Interviewer: A phenylalanine sits beside a leucine on one helix of our target, the UPF0147 protein MsAm2_02490 from Methanosarcinaceae archaeon Am2.

The target reads: MATDEYNETIAQCVMELDMIANDTSVPRNIRRSVTEIISILQNDNQELFLRATSGLSILSDVSSDPNLPMHTGTLIWSILGKLETIPPEV

The 91-residue minibinder starts as: SRDYEEAVDKAVKMLIEVAENEKEAEYIKKVVKKFRKLLEEVVESGDDEDLEEAMKKVKKIIEEYADDDIPKRLRFVVYRAFRHILERVLD

How do they meet?

Designer: Binder helices 1 and 4 cover that pair, Phe49 and Leu50, and reach the target's tail, which ends at Val90. All structures and binding outcomes here are computed, not measured.

Interviewer: Substitutions are always in the binder, and their contact partners in the target. What about Phe76→Thr/Ala81→Gly/His84→Ala, in helix 4?

Designer: Phe76 rests on Thr53, Leu56 and Ser57, Ala81 on Phe49, and His84 along the tail. The variant is predicted to weaken binding. No reliable pose emerges, perhaps because all three side chains shrink.

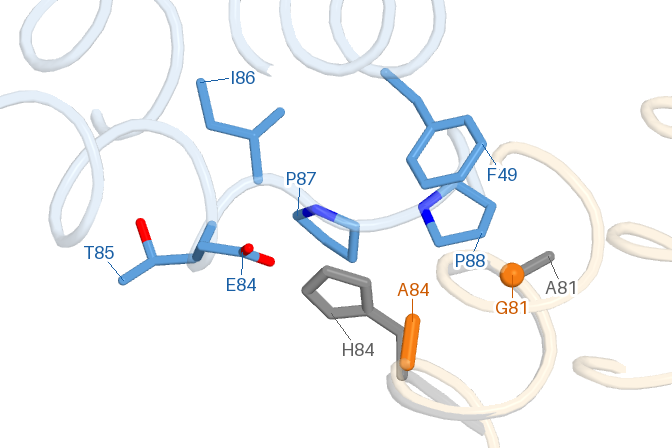
His84→Ala and Ala81→Gly overlaid on the earlier pose near target Phe49 and Glu84 to Pro88, with old side chains gray, new ones orange and target residues blue. Here and below, any dashes link polar atoms that lie close in one sampled model; the discussion ignores those that don't recur across predictions.

Interviewer: And Phe76→Gln/Arg88→Trp?

Designer: Phe76 covers the target helix, while Arg88 only grazes Val90. Binding is predicted to diminish, with no dependable pose. Polar glutamine may replace the ring poorly, though tryptophan could also matter.

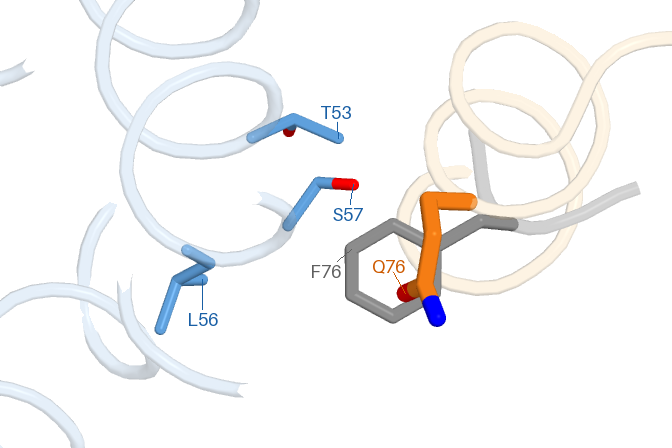
Phe76→Gln beside target Thr53, Leu56 and Ser57.

Interviewer: Lys10→His/Arg80→Ser/Arg88→Leu?

Designer: Lys10 and Arg88 lie by Val90. Arg80 packs against Phe49, hydrogen-bonds to Thr53 and the backbone of Leu83, Glu84 and Ile86, and forms a salt bridge with Glu84. By the model, this variant is less likely to bind. Its placement is uncertain; serine is probably too short for that network.

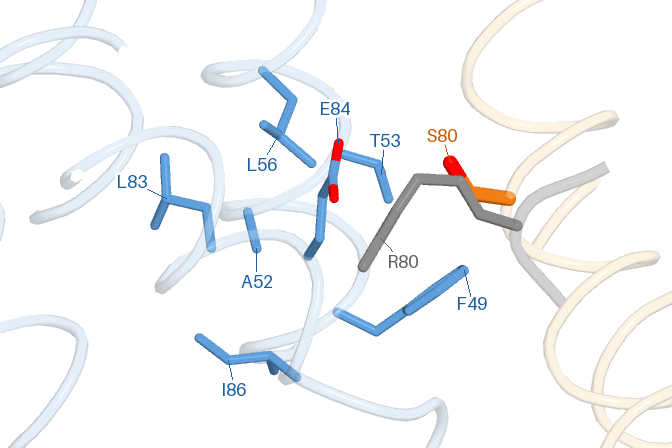
Arg80→Ser near target Phe49, Thr53 and Glu84.

Interviewer: What about Met14→Gln/Val77→Gln/Arg80→Leu?

Designer: Met14 covers Phe49 and Leu50, Val77 skims them, and Arg80 holds its network. Weaker binding is predicted, again without a settled pose. Leucine cannot make arginine's polar bonds, and the glutamines may suit the greasy patch badly.

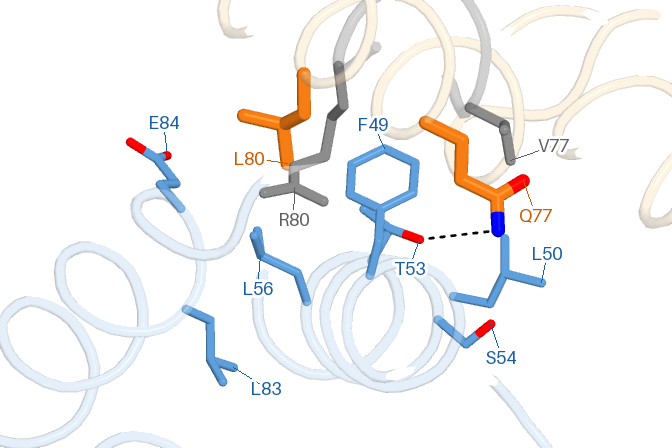
Arg80→Leu and Val77→Gln near target Phe49, Leu50 and Glu84.

Interviewer: Met14→Ile alone?

Designer: From helix 1, methionine reaches Phe49 and Leu50. The substitution is predicted to boost binding, giving a new lead. Isoleucine meets Leu50 and Pro88, and its stiffer, branched shape may fit better between them.

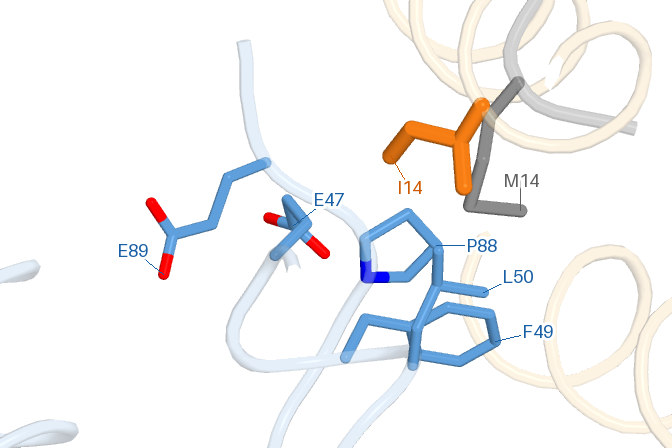
Met14→Ile among target Phe49, Leu50 and Pro88.

Interviewer: Ala7→Lys/Val18→Ala?

Designer: Ala7 has no steady partner, and Val18 touches Leu50. The pair is predicted to strengthen binding and is kept. Lys7 brushes Glu89 and Ala18 retains Leu50, while binder Glu17 gains Leu50 and Ala81 gains Pro88. The smaller residue may let helix 1 settle closer.

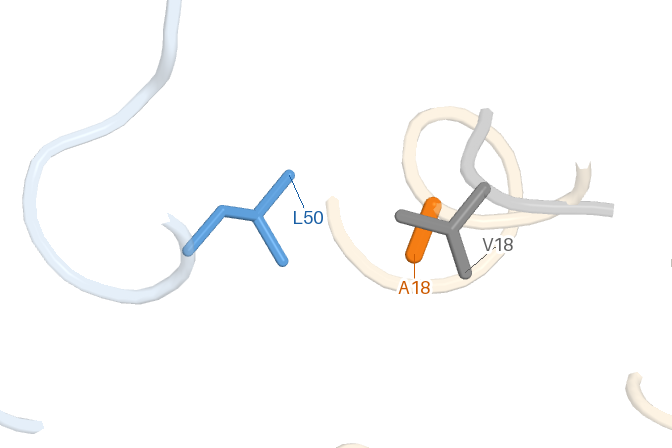
Val18→Ala against target Leu50.

Interviewer: Next, Lys10→Arg/Phe76→Leu.

Designer: In the current lead, Lys10 leans on Glu89, and Phe76 on Thr53, Leu56 and Ser57. This one is less likely to bind, by the model. Arg10 hardly reaches Glu89 and Leu76 misses Leu56, so looser packing in this setting may be responsible.

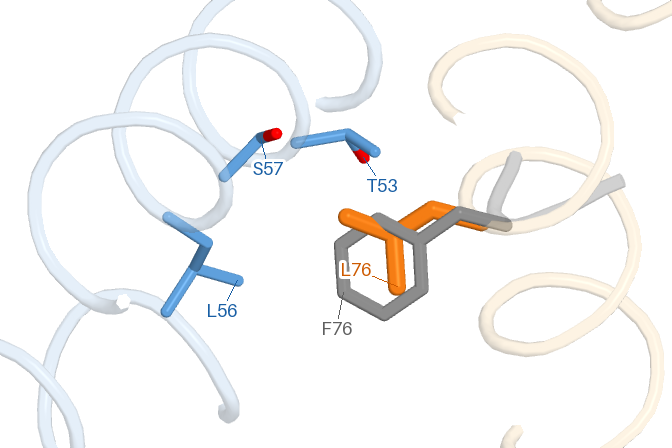
Phe76→Leu facing target Thr53, Leu56 and Ser57.

Interviewer: Ile14→Asn/Glu17→Ser/Ala81→Arg?

Designer: Ile14 contacts Glu47, Leu50 and Pro88; Glu17 touches Leu50, near the like-charged Glu47; Ala81 meets Phe49 and Pro88. Binding is predicted to weaken sharply. No trustworthy pose remains, plausibly because asparagine removes hydrophobic packing and arginine crowds a small space.

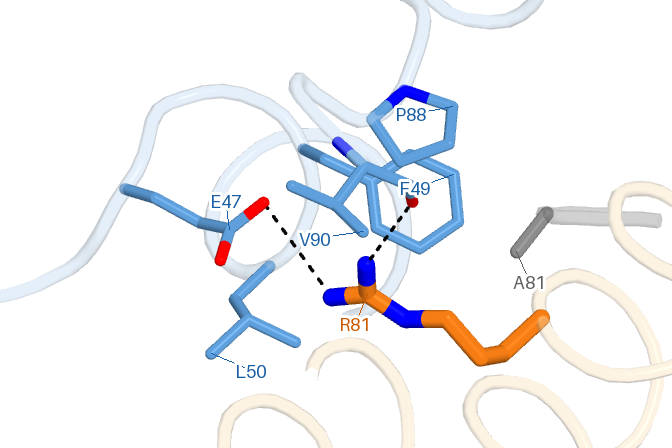
Ala81→Arg near target Phe49, Leu50 and Pro88.

Interviewer: Lys7→Arg/Lys10→Arg/Ala11→Leu?

Designer: The lysines lie by Glu89, and Ala11 touches Pro88. Together the substitutions are predicted to boost binding, so they carry forward. All three pack against Val90, Arg7 hydrogen-bonds to its backbone, and Leu11 keeps Pro88. Enclosing the tail's end seems to outweigh small packing losses on helix 4.

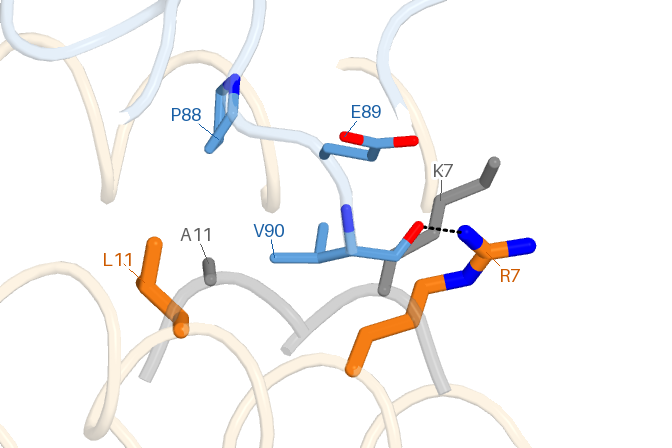
Ala11→Leu and Lys7→Arg by target Pro88, Glu89 and Val90.

Interviewer: Arg10→Lys/Phe76→Leu/His84→Phe?

Designer: Arg10 touches Val90, Phe76 covers Thr53 and Leu56, and binder His84 meets Phe49, Pro87 and Pro88. The model rates this variant more likely to bind, and it becomes the current lead. Lys10 keeps Val90, Leu76 spans Thr53, Leu56 and Ser57, and Phe84 lies over both prolines and Val90, a nonpolar surface that probably suits its ring. Binder Lys72 gains a salt bridge to Asp61, and Val77 gains Leu50. Leu76 appeared in an earlier setback, so context may matter.

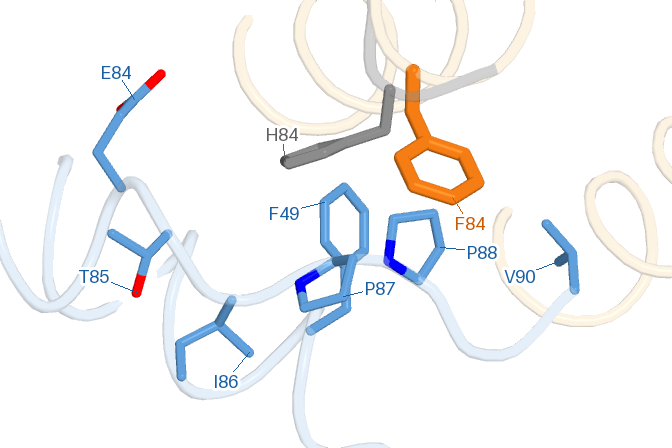
His84→Phe alongside target Pro87, Pro88 and Val90.

Interviewer: Ile14→Tyr/Glu17→His/Ala18→Val?

Designer: All three touch Leu50; Ile14 also contacts Glu47, whose backbone hydrogen-bonds with Glu17. Predicted binding diminishes greatly. Tyr14 hydrogen-bonds to Glu47 but leaves Leu50, His17 loses contact, and Val18 keeps Leu50. Binder Arg7, Leu11 and Leu76 also lose packing, suggesting that the added bulk disturbs the fit.

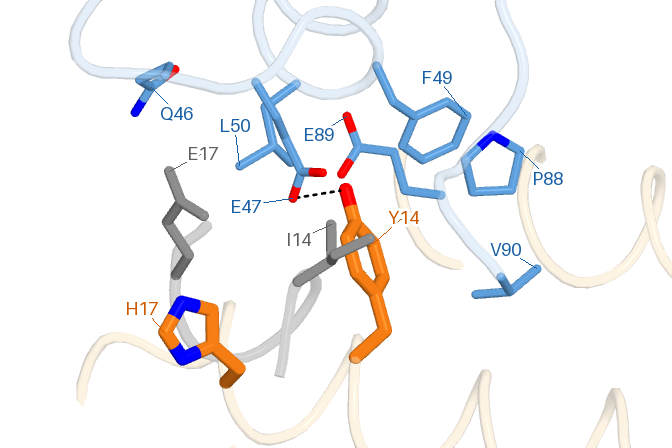
Ile14→Tyr and Glu17→His near target Glu47, Phe49 and Leu50.

Interviewer: Asp50→Pro/Val78→Ala?

Designer: Neither binder residue, one in a loop and one in helix 4, steadily touches the target. Predicted binding is about the same, so the current lead stays. The replacements make no lasting contact either, which likely explains it.

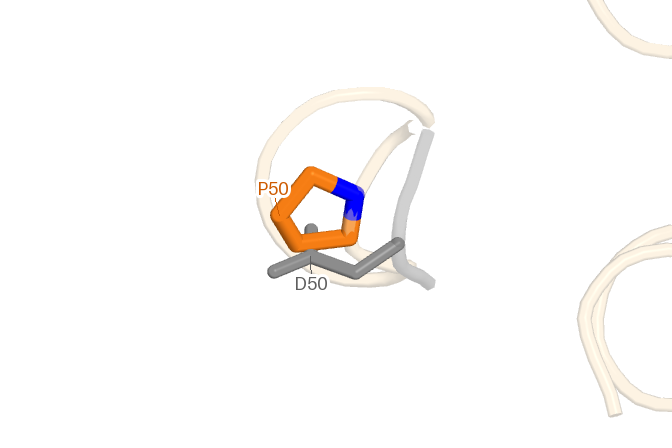
Asp50→Pro, with no target residue close enough to draw.

Interviewer: Leu39→Val/Ile62→Leu?

Designer: These sit in helices 2 and 3, without steady target contacts. The pair is predicted to weaken binding. Both remain off the interface, yet binder Leu76 loses Leu56. Internal repacking is possible, but the contacts leave the cause unclear.

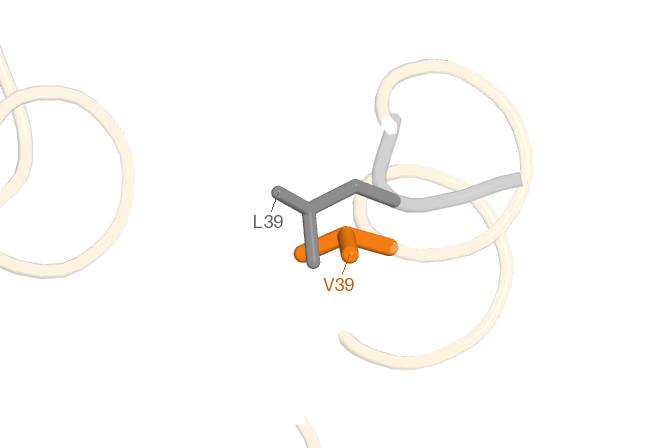
Leu39→Val, with no target residue near enough to show.

Interviewer: Arg7→Leu/Lys72→Leu/Leu76→Phe?

Designer: Arg7 bonds to Val90, Lys72 pairs with Asp61, and Leu76 covers Thr53, Leu56 and Ser57. The variant is much less likely to bind, by the model. Phe76 keeps those partners and Leu7 still touches Val90, but the hydrogen bond and salt bridge vanish, and binder Val77 loses Leu50. Losing the charged groups may contribute.

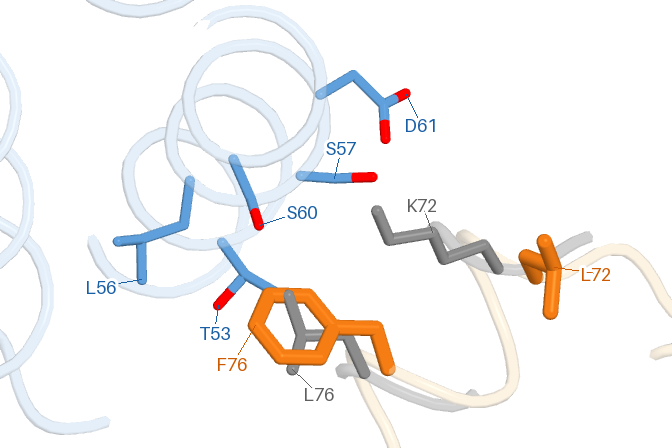
Leu76→Phe and Lys72→Leu near target Leu56, Ser57 and Asp61.

Interviewer: Just Arg7→Lys?

Designer: Arginine packs against Val90 and hydrogen-bonds to its backbone. The prediction barely moves, and Arg7 stays. Lysine keeps only the packing, so that bond seems dispensable, at least with a long, positive side chain here.

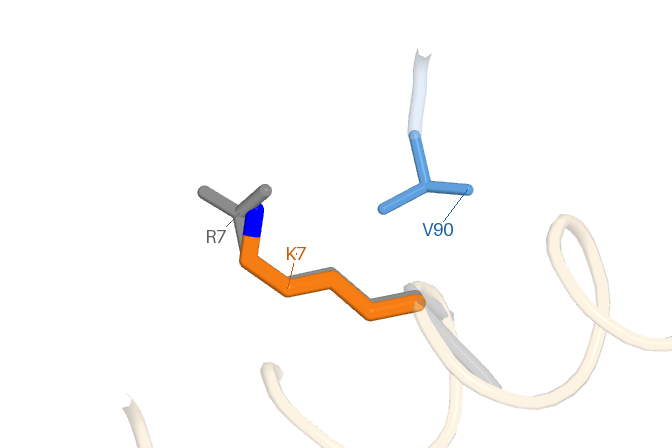
Arg7→Lys beside target Val90.

Interviewer: Arg73→Val/Val89→Ile?

Designer: Arg73 skims Thr53, Ser54 and Ser57; binder Val89 has no steady partner. Predicted binding holds level, and neither is adopted. Val73 settles on both serines while Leu76 loses Leu56, possibly an even trade. Ile89 stays uninvolved.

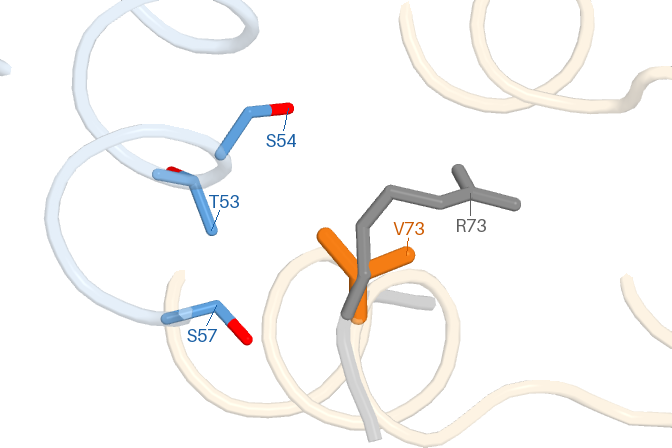
Arg73→Val by target Thr53, Ser54 and Ser57.

Interviewer: Arg7→Lys/Lys59→Glu/Val77→Met?

Designer: Arg7 holds Val90, Lys59 is off the interface, and Val77 touches Leu50 and Thr53. The model sees little difference in binding, leaving the current lead in place. Lys7 still packs, Glu59 stays clear, and Met77 keeps valine's partners, so its extra length apparently adds little.

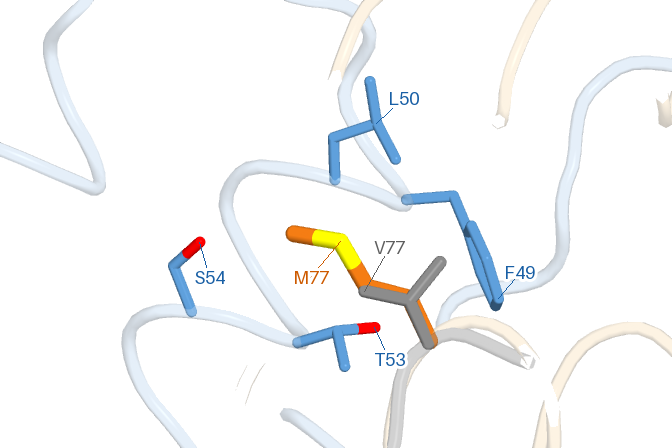
Val77→Met against target Leu50 and Thr53.

Interviewer: Ala18→Glu?

Designer: Alanine rests against Leu50. This substitution is predicted to diminish binding severely. Glutamate keeps that contact and adds a hydrogen bond to Gln46, but placing a larger, charged group against leucine probably costs more than the bond returns.

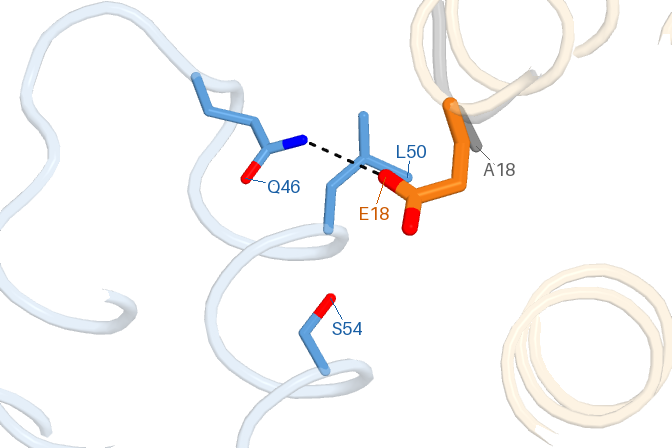
Ala18→Glu near target Gln46, Leu50 and Ser54.

Interviewer: Which design is best overall?

Designer: The current lead, carrying Ala7→Arg/Ala11→Leu/Met14→Ile/Val18→Ala/Phe76→Leu/His84→Phe. It has a confidently modelled interface and is predicted to bind far better than the start.

Its sequence is: SRDYEERVDKLVKILIEAAENEKEAEYIKKVVKKFRKLLEEVVESGDDEDLEEAMKKVKKIIEEYADDDIPKRLRLVVYRAFRFILERVLD

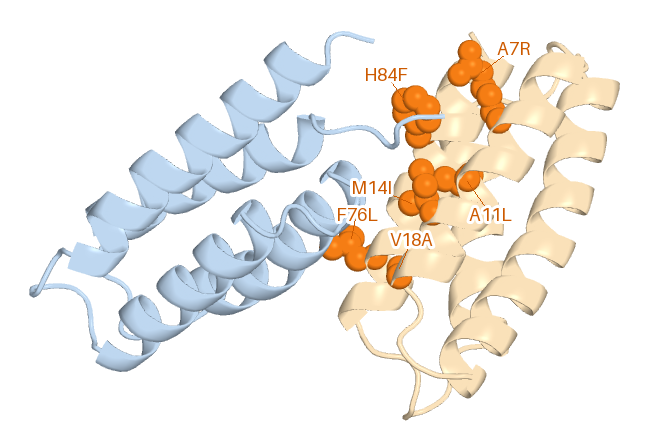
The final complex, with the target pale blue, the binder pale orange and side chains that differ from the start as orange spheres.

Interviewer: What does this target want from a binder?

Designer: The predictions favor compact nonpolar residues around its Phe49 and Leu50: binder Ile14, Ala18, Val77 and Ala81, with Leu76 farther along the helix. They favor Leu11 and Phe84 over the tail's prolines and valine, flanked by long, positive side chains at binder positions 7 and 10. Binder Arg80 ties the target's Thr53 to Glu84 and the nearby backbone, Lys72 pairs with Asp61, and Glu17 bonds to the backbone of Glu47, though none was tested alone.

They disfavor glutamate at binder position 18 and, judging from combined substitutions, replacing Arg80, putting polar or bulky residues at 14, or putting a large charged one at 81. An extra hydrogen bond does not appear to make up for a poor fit beside the target's Leu50.